The target was F0F1 ATP synthase subunit delta from Zoogloeaceae.

Target sequence: MAENVTIARPYADAAFELARGAGALGPWSEALDRLAALAADSTMRACISDPKLTAGQLVQLVLDVAGTLSAEQQNFVRVLVDNERLQVLPEIRDLFVALKNEHEGVLEAEIASAFPSTMQR

Starting minibinder sequence: QSEEELRREIRRLKKKIKKTERRLRRARERGDEDEEEVENELLTLYILLLVKRRMLEEVIEEEEEEEQ

Predicted structure:
Amino acid sequence: MAENVTIARPYADAAFELARGAGALGPWSEALDRLAALAADSTMRACISDPKLTAGQLVQLVLDVAGTLSAEQQNFVRVLVDNERLQVLPEIRDLFVALKNEHEGVLEAEIASAFPSTMQR
Amino acid sequence: QSEEELRREIRRLKKKIKKTERRLRRARERGDEDEEEVENELLTLYILLLVKRRMLEEVIEEEEEEEQ
Repeated sequence: MAENVTIARPYADAAFELARGAGALGPWSEALDRLAALAADSTMRACISDPKLTAGQLVQLVLDVAGTLSAEQQNFVRVLVDNERLQVLPEIRDLFVALKNEHEGVLEAEIASAFPSTMQR
Repeated sequence: QSEEELRREIRRLKKKIKKTERRLRRARERGDEDEEEVENELLTLYILLLVKRRMLEEVIEEEEEEEQ
């Protein structure tokens, strides 16, 4: 079986591209925090694996519990449900945060190298 | 899964995207009630295409590393 991190990586990459393209890294990080916590909940895990719930019912349950999500974030949830990947949301969130931190670290280094005298004043 | 399967899935997905883009244009022209539903379907297809492209990149990278 593939490891959950390996399964999660393409979804985290996709979420990061969506978030960066929309200038919404912060809001996406907050949404993924909520979704990951939801996916780790024992009651929700039982619902995720319940064969009596349709994909549409599961999407609506997630949207009802996750709080406010943008249209893109809601459609990301639909993709995860359709591909049976809600269970790797914790790994998706962790990989997303790592990508966000790496991206912000690169920006910080570029600013420091461009304005060294500003930092001294 | 395999590079060949992912490439086939991407090709099928691109065709479905084009069909769904046409459906959306027709729905907008007529003001159909299902415009929002078609728009959401199209957005999910774009997201899935992005995911499948990342999966393909990973498979290609793994094959290149094994050949090295």

All structures and binding effects described here were computed, and none was measured.

## Trial 1: Glu58Tyr and Glu66Ala

After Glu58Tyr and Glu66Ala, the binder showed a predicted gain in affinity over the starting design. Glu58, on the binder's second helix, had rested against target Arg9 with its negative charge close to target Asp13. Tyrosine kept the Arg9 contact, reached target Pro10 and hydrogen-bonded to Asp13. Binder position 66 made no lasting contact before or after. Trading repulsion for a hydrogen bond was a plausible explanation, although neither substitution was tested alone. Both were carried forward into the parent sequence.

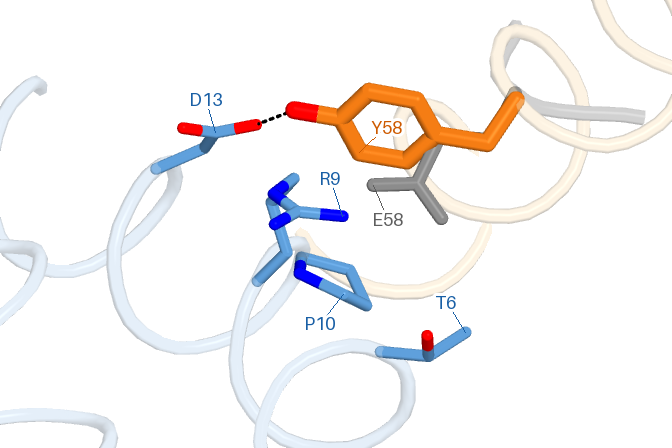
Glu58Tyr beside target Thr6, Arg9, Pro10 and Asp13, with the old side chain in gray, the new one in orange and the target's residues in blue. Dashes in these pictures mark polar contacts in a single prediction; only those that persist from model to model count as bonds in the text.

## Trial 2: Leu50Lys

Against the target, the Leu50Lys variant was predicted to perform worse than the parent sequence. Leu50, midway along the second helix, had packed against target Ala14 and Leu18. Lysine still touched Leu18 and formed a salt bridge with target Glu17, but gave up Ala14. The charge pair apparently did not repay the lost nonpolar packing, and leucine stayed.

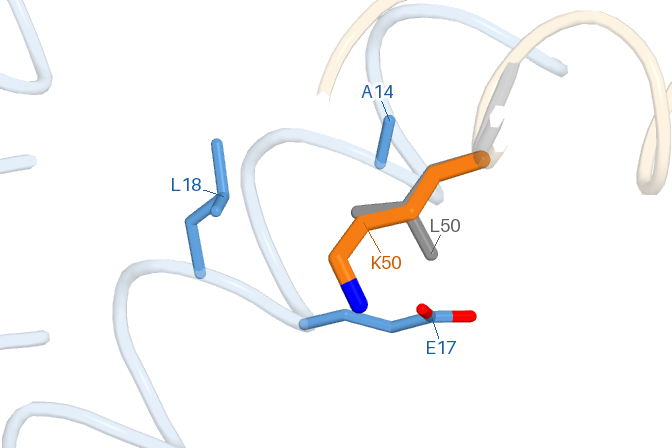
Leu50Lys with target Ala14, Glu17 and Leu18.

## Trial 3: Glu39Ala

The computed outcome of Glu39Ala was a more stable complex. Neither side chain at this second-helix position made a persistent contact with the target, so the contacts did not explain the gain. Alanine's preference for helices, or the removal of a negative charge, may have helped. The substitution joined the parent sequence.

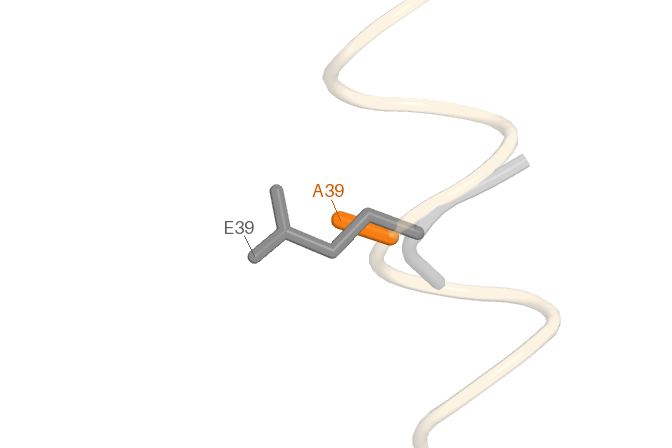
Glu39Ala, with no target residue near enough to be drawn.

## Trial 4: Leu43Phe and Arg54Lys

With Leu43Phe and Arg54Lys, the binder's predicted affinity about matched that of the parent sequence. Phenylalanine only grazed target Asn75, against which leucine had packed, and binder Asn40 lost its hydrogen bond to that residue. Lys54 kept arginine's contacts with target Pro10 and Asp13 and added a salt bridge to target Glu17, which binder Leu50 now touched too. Gains and losses may have cancelled. Neither substitution was kept.

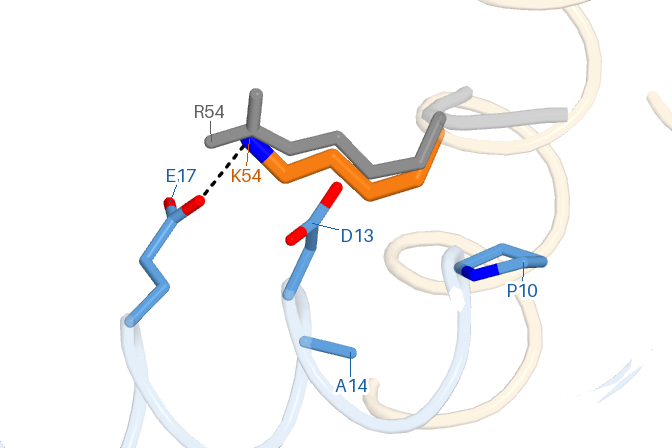
Arg54Lys with target Pro10, Asp13, Ala14 and Glu17.

## Trial 5: Leu48Ala

The Leu48Ala variant performed far worse than the parent sequence in the predictions. Binder Leu48 had only brushed target Val79 and Asn83, and alanine retained just a light touch on Val79. At target Asn75, binder Asn40 lost its hydrogen bond, while binder Thr44 exchanged packing for a hydrogen bond. Leucine's slight contacts hardly explained so large a loss, so it may have helped indirectly to seat the helix. It was retained.

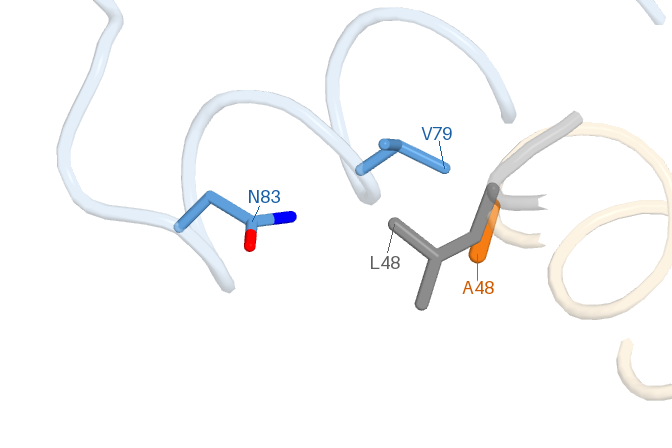
Leu48Ala with target Val79 and Asn83.

## Trial 6: Val51Glu and Tyr58Lys

Together, Val51Glu and Tyr58Lys were predicted to destabilize the complex severely. In the parent sequence, Val51 lay against target Tyr11, and Tyr58 engaged target Arg9, Pro10 and Asp13. The variant could not be placed reliably on the target, leaving its contacts unknown. Both substitutions put charges where uncharged side chains had packed, but this trial could not apportion the damage. Both were dropped.

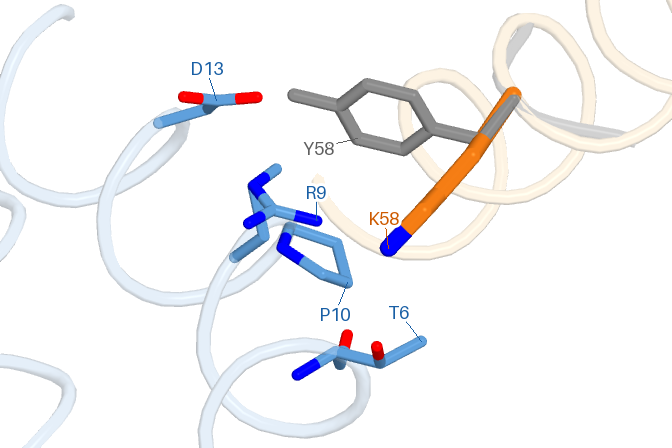
Tyr58Lys, with the variant laid onto the earlier design's pose, near target Thr6, Arg9, Pro10 and Asp13.

## Trial 7: Leu43Ser and Ile47Leu

After Leu43Ser and Ile47Leu, the binder showed a large predicted loss in affinity relative to the parent sequence. Binder Ile47 had nestled among target Leu18, Asn75, Phe76 and Val79. Leucine there lost Asn75, which the small Ser43 scarcely reached. Binder Asn40 also lost its hydrogen bond to Asn75, and binder Thr44 its packing against target Asn75 and Arg78. The patch appeared to loosen, through either substitution or both, and neither went forward.

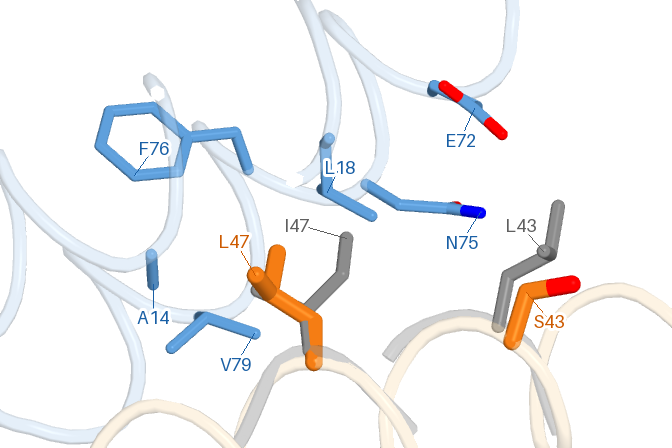
Ile47Leu and Leu43Ser with target Ala14, Leu18, Glu72, Asn75, Phe76 and Val79.

## Trial 8: Leu50Tyr

Against the target, the Leu50Tyr variant was predicted to fare far worse than the parent sequence. Leucine's packing against target Ala14 and Leu18 disappeared, tyrosine found no stable partner, and the binder shifted on the target. In this sequence background, the larger ring may have been hard to accommodate in the original pose. The parent sequence was unchanged.

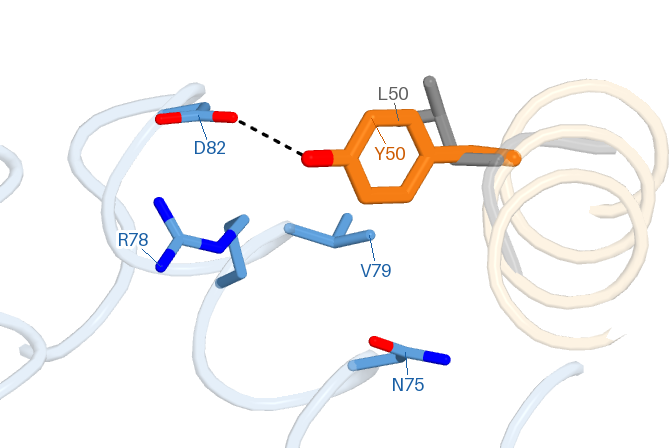
Leu50Tyr, with the old binder laid onto the new pose, shown with target Asn75, Arg78, Val79 and Asp82.

## Trial 9: Tyr58Lys

The modelled outcome of Tyr58Lys was a much less stable complex. No dependable binding arrangement emerged once tyrosine's packing against target Arg9 and Pro10 and its hydrogen bond to target Asp13 were removed. Lysine could in principle pair with Asp13, but it lacks a ring and might be repelled by Arg9. This substitution alone sufficed for a large loss, so the effect of Val51Glu in trial 6 remained unknown. Tyr58 stayed.

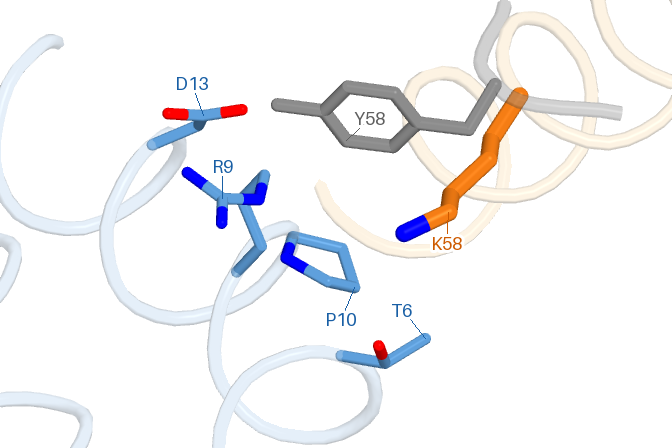
Tyr58Lys with target Thr6, Arg9, Pro10 and Asp13.

## Trial 10: Leu43Gln

After Leu43Gln, the binder gained predicted affinity over the parent sequence. Leucine had simply leaned on target Asn75. Glutamine preserved that contact, added a hydrogen bond to Asn75 and extended its packing to target Glu72. An amide probably suited these polar neighbors better than a hydrocarbon, since it can both donate and accept hydrogen bonds. Gln43 became part of the parent sequence.

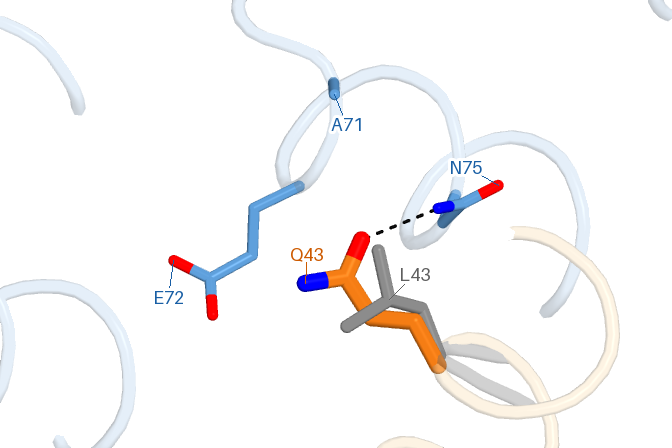
Leu43Gln with target Ala71, Glu72 and Asn75.

## Trial 11: Val51Leu

The Val51Leu variant was predicted to perform far worse than the parent sequence. Leucine kept valine's contact with target Tyr11 and added target Pro10, but about three helical turns away, binder Asn40 lost both its packing and its hydrogen bond with target Asn75. The longer side chain may have acted as a wedge, gaining a local contact while disturbing the fit of the helix. Valine was retained.

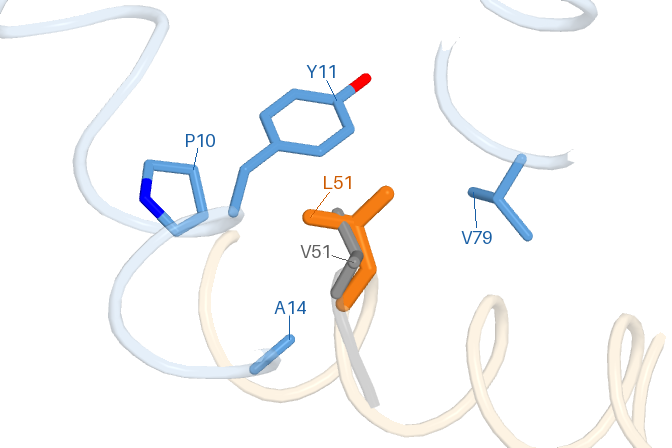
Val51Leu with target Pro10, Tyr11, Ala14 and Val79.

## Trial 12: Asn40Ser

Asn40Ser left the computed stability of the complex about unchanged. Binder Asn40 had both packed against target Asn75 and hydrogen-bonded to it, whereas serine made only the hydrogen bond. This suggested that a smaller polar group could serve here and that the extra packing mattered little. The substitution was not adopted.

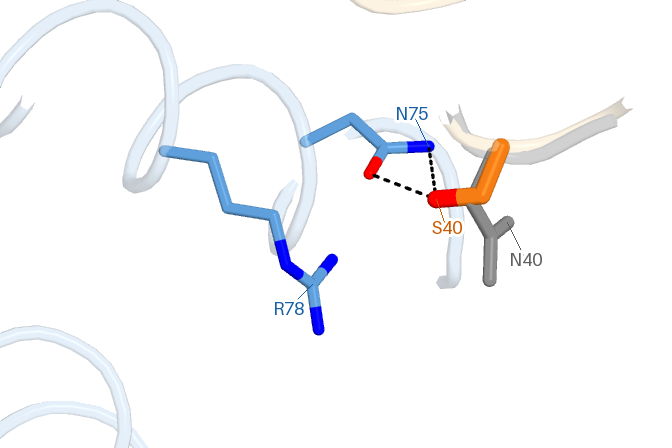
Asn40Ser with target Asn75 and Arg78.

## Trial 13: Val51Leu and Tyr58Lys

With Val51Leu and Tyr58Lys, predicted affinity fell far below that of the parent sequence. The variant's position was too uncertain to show what became of the contacts with target Arg9, Pro10, Tyr11 and Asp13. Each substitution had already been very costly alone, and there was no sign that one compensated for the other. Both were discarded.

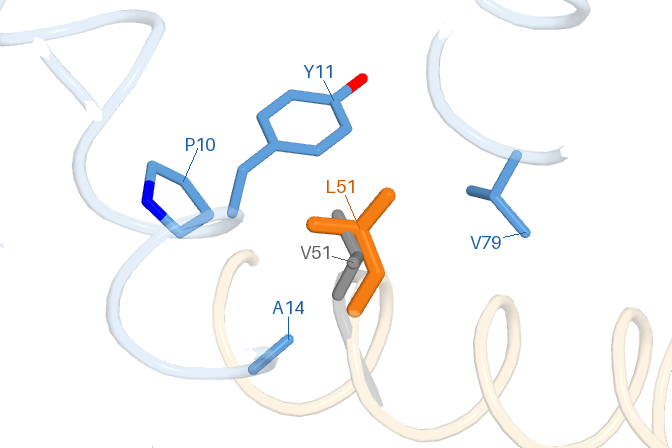
Val51Leu in the double variant, with target Pro10, Tyr11, Ala14 and Val79.

## Trial 14: Gln43Phe and Leu50Lys

Against the target, the variant carrying Gln43Phe and Leu50Lys was computed to do far worse than the parent sequence. It yielded no trustworthy pose. Phenylalanine could not reproduce glutamine's side-chain hydrogen bonding at target Asn75, and lysine brought a charge to the position that had packed against target Ala14 and Leu18. Both may have contributed, in unknown proportions, and neither was kept.

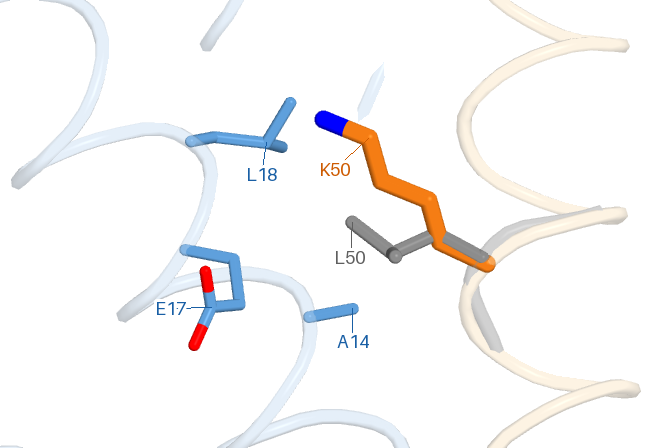
Leu50Lys, with the variant laid onto the earlier design's pose, near target Ala14, Glu17 and Leu18.

## Trial 15: Thr44Lys

The predicted outcome of Thr44Lys was a complex about as stable as before. Binder Thr44 had touched target Val79, whereas lysine stretched across target Asn75, Arg78 and Val79 and formed a salt bridge with target Asp82. The cost of desolvating and ordering a flexible, charged side chain may have offset these additions. Threonine remained in the parent sequence.

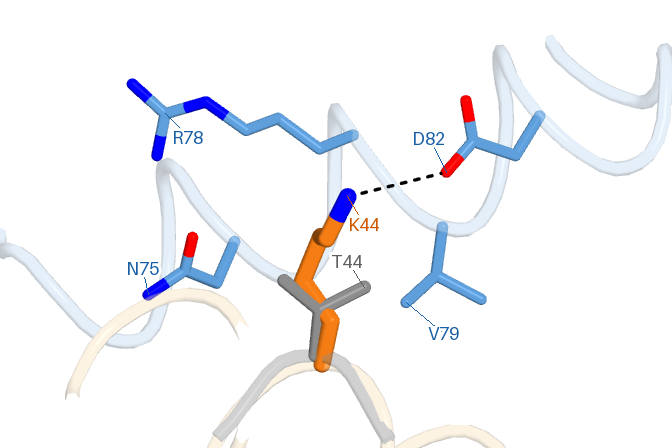
Thr44Lys with target Asn75, Arg78, Val79 and Asp82.

## Trial 16: Leu50Tyr

After Leu50Tyr, now made alongside Gln43, the binder's predicted affinity was roughly level with that of the parent sequence. Tyrosine kept leucine's contact with target Ala14, gave up target Leu18 and lay against target Asp13 and Glu17. Binder Gln43 gained a hydrogen bond to target Glu72. Only Leu43Gln distinguished this variant from that of trial 8, so glutamine may have anchored the helix well enough to tolerate the ring. Leu50 was kept.

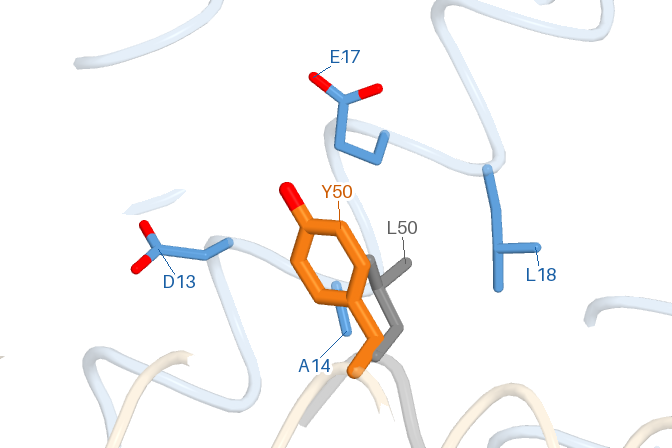
Leu50Tyr with target Asp13, Ala14, Glu17 and Leu18.

## Trial 17: Gln43Ile

The Gln43Ile variant performed far worse than the parent sequence in the predictions. Isoleucine still packed against target Asn75 but lost the hydrogen bond to it and the contact with target Glu72. These were the interactions gained in trial 10, which strengthened the inference that glutamine's reach and polarity mattered here. Gln43 stayed.

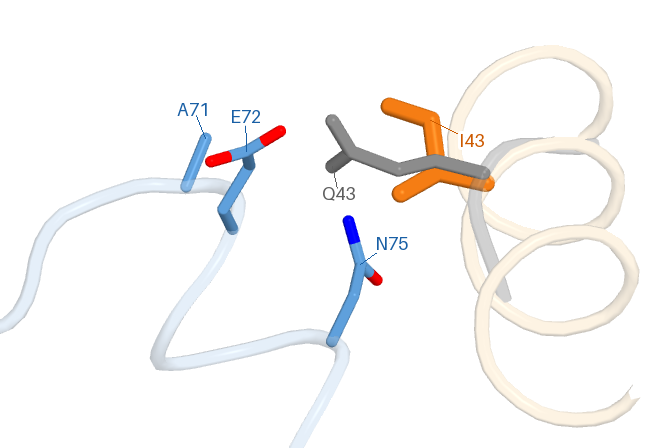
Gln43Ile with target Ala71, Glu72 and Asn75.

## Trial 18: Arg54Tyr

Arg54Tyr left the modelled stability of the complex essentially unchanged. Binder Arg54 had packed against target Pro10 and Asp13 and formed a salt bridge with the latter. Tyrosine lost the charge pair, kept the packing and added target Ala14. As in trial 4, covering this surface seemed to matter more than having arginine itself. The substitution was not carried forward.

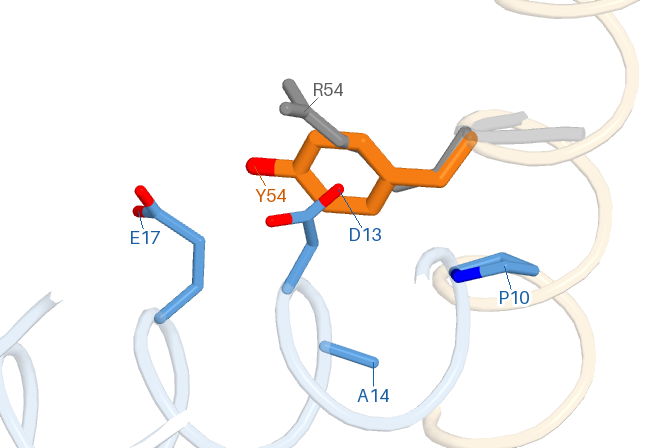
Arg54Tyr with target Pro10, Asp13, Ala14 and Glu17.

## Trial 19: Ile47Val

After Ile47Val, the binder showed a steep predicted loss in affinity relative to the parent sequence. Valine, one carbon smaller, still met target Leu18, Phe76 and Val79 but no longer reached target Asn75. Binder Asn40 lost its packing and hydrogen bond with Asn75, and binder Gln43 hydrogen-bonded to target Glu72 in place of Asn75. Leucine had also missed Asn75 in trial 7, suggesting that isoleucine's particular shape supported the neighboring polar contacts. Ile47 was retained.

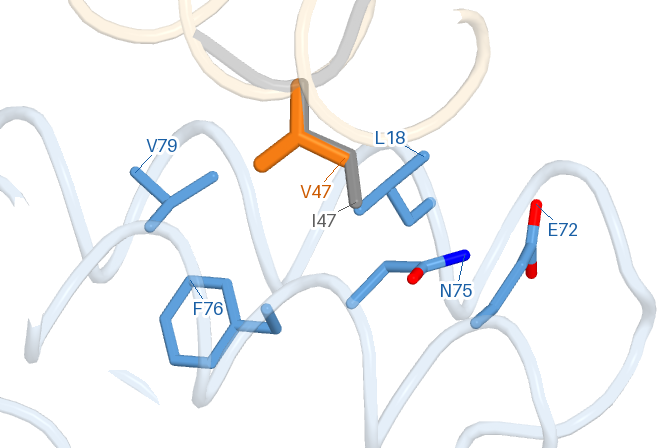
Ile47Val with target Leu18, Glu72, Asn75, Phe76 and Val79.

## The final design and the target's preferences

The best design came from trial 10. It carried Glu39Ala, Leu43Gln, Glu58Tyr and Glu66Ala, had a confidently modelled interface, and was predicted to bind far better than the starting design.

Final sequence: QSEEELRREIRRLKKKIKKTERRLRRARERGDEDEEEVANELQTLYILLLVKRRMLEYVIEEEEEAEQ

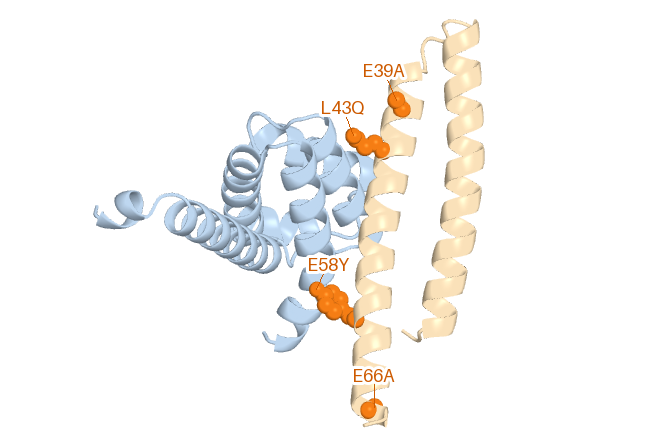
The whole final complex, with the target in pale blue, the binder in pale orange and the side chains that differ from the start as orange spheres.

The predictions favored a binding face on the second helix with a closely fitted nonpolar center and hydrogen bonds at both ends. In the center, they favored binder Ile47 against target Leu18, Asn75, Phe76 and Val79, the compact binder Val51 against target Tyr11, and binder Leu50 against target Ala14 and Leu18. Binder Leu48 mattered despite its light contacts. Binder Met55 covered target Pro10 and Tyr11 but was never varied.

At one end, the predictions favored hydrogen bonds to target Asn75 from binder Gln43 and from asparagine or serine at position 40, with alanine preferred to glutamate at the noncontacting position 39. At the other, they favored binder Tyr58, which packed against target Arg9 and Pro10 and hydrogen-bonded to target Asp13. Binder positions 44 and 54 tolerated the replacements tried, and position 50 accepted tyrosine only with Gln43 present.

The changes to avoid, by these predictions, were shortening the binder's Ile47 or Leu48, enlarging Val51, replacing Gln43 with a nonpolar residue, and placing lysine at position 50 or 58. No variant that added a salt bridge improved predicted binding, so preserving the central fit and the hydrogen bonds on either side appeared the better priority.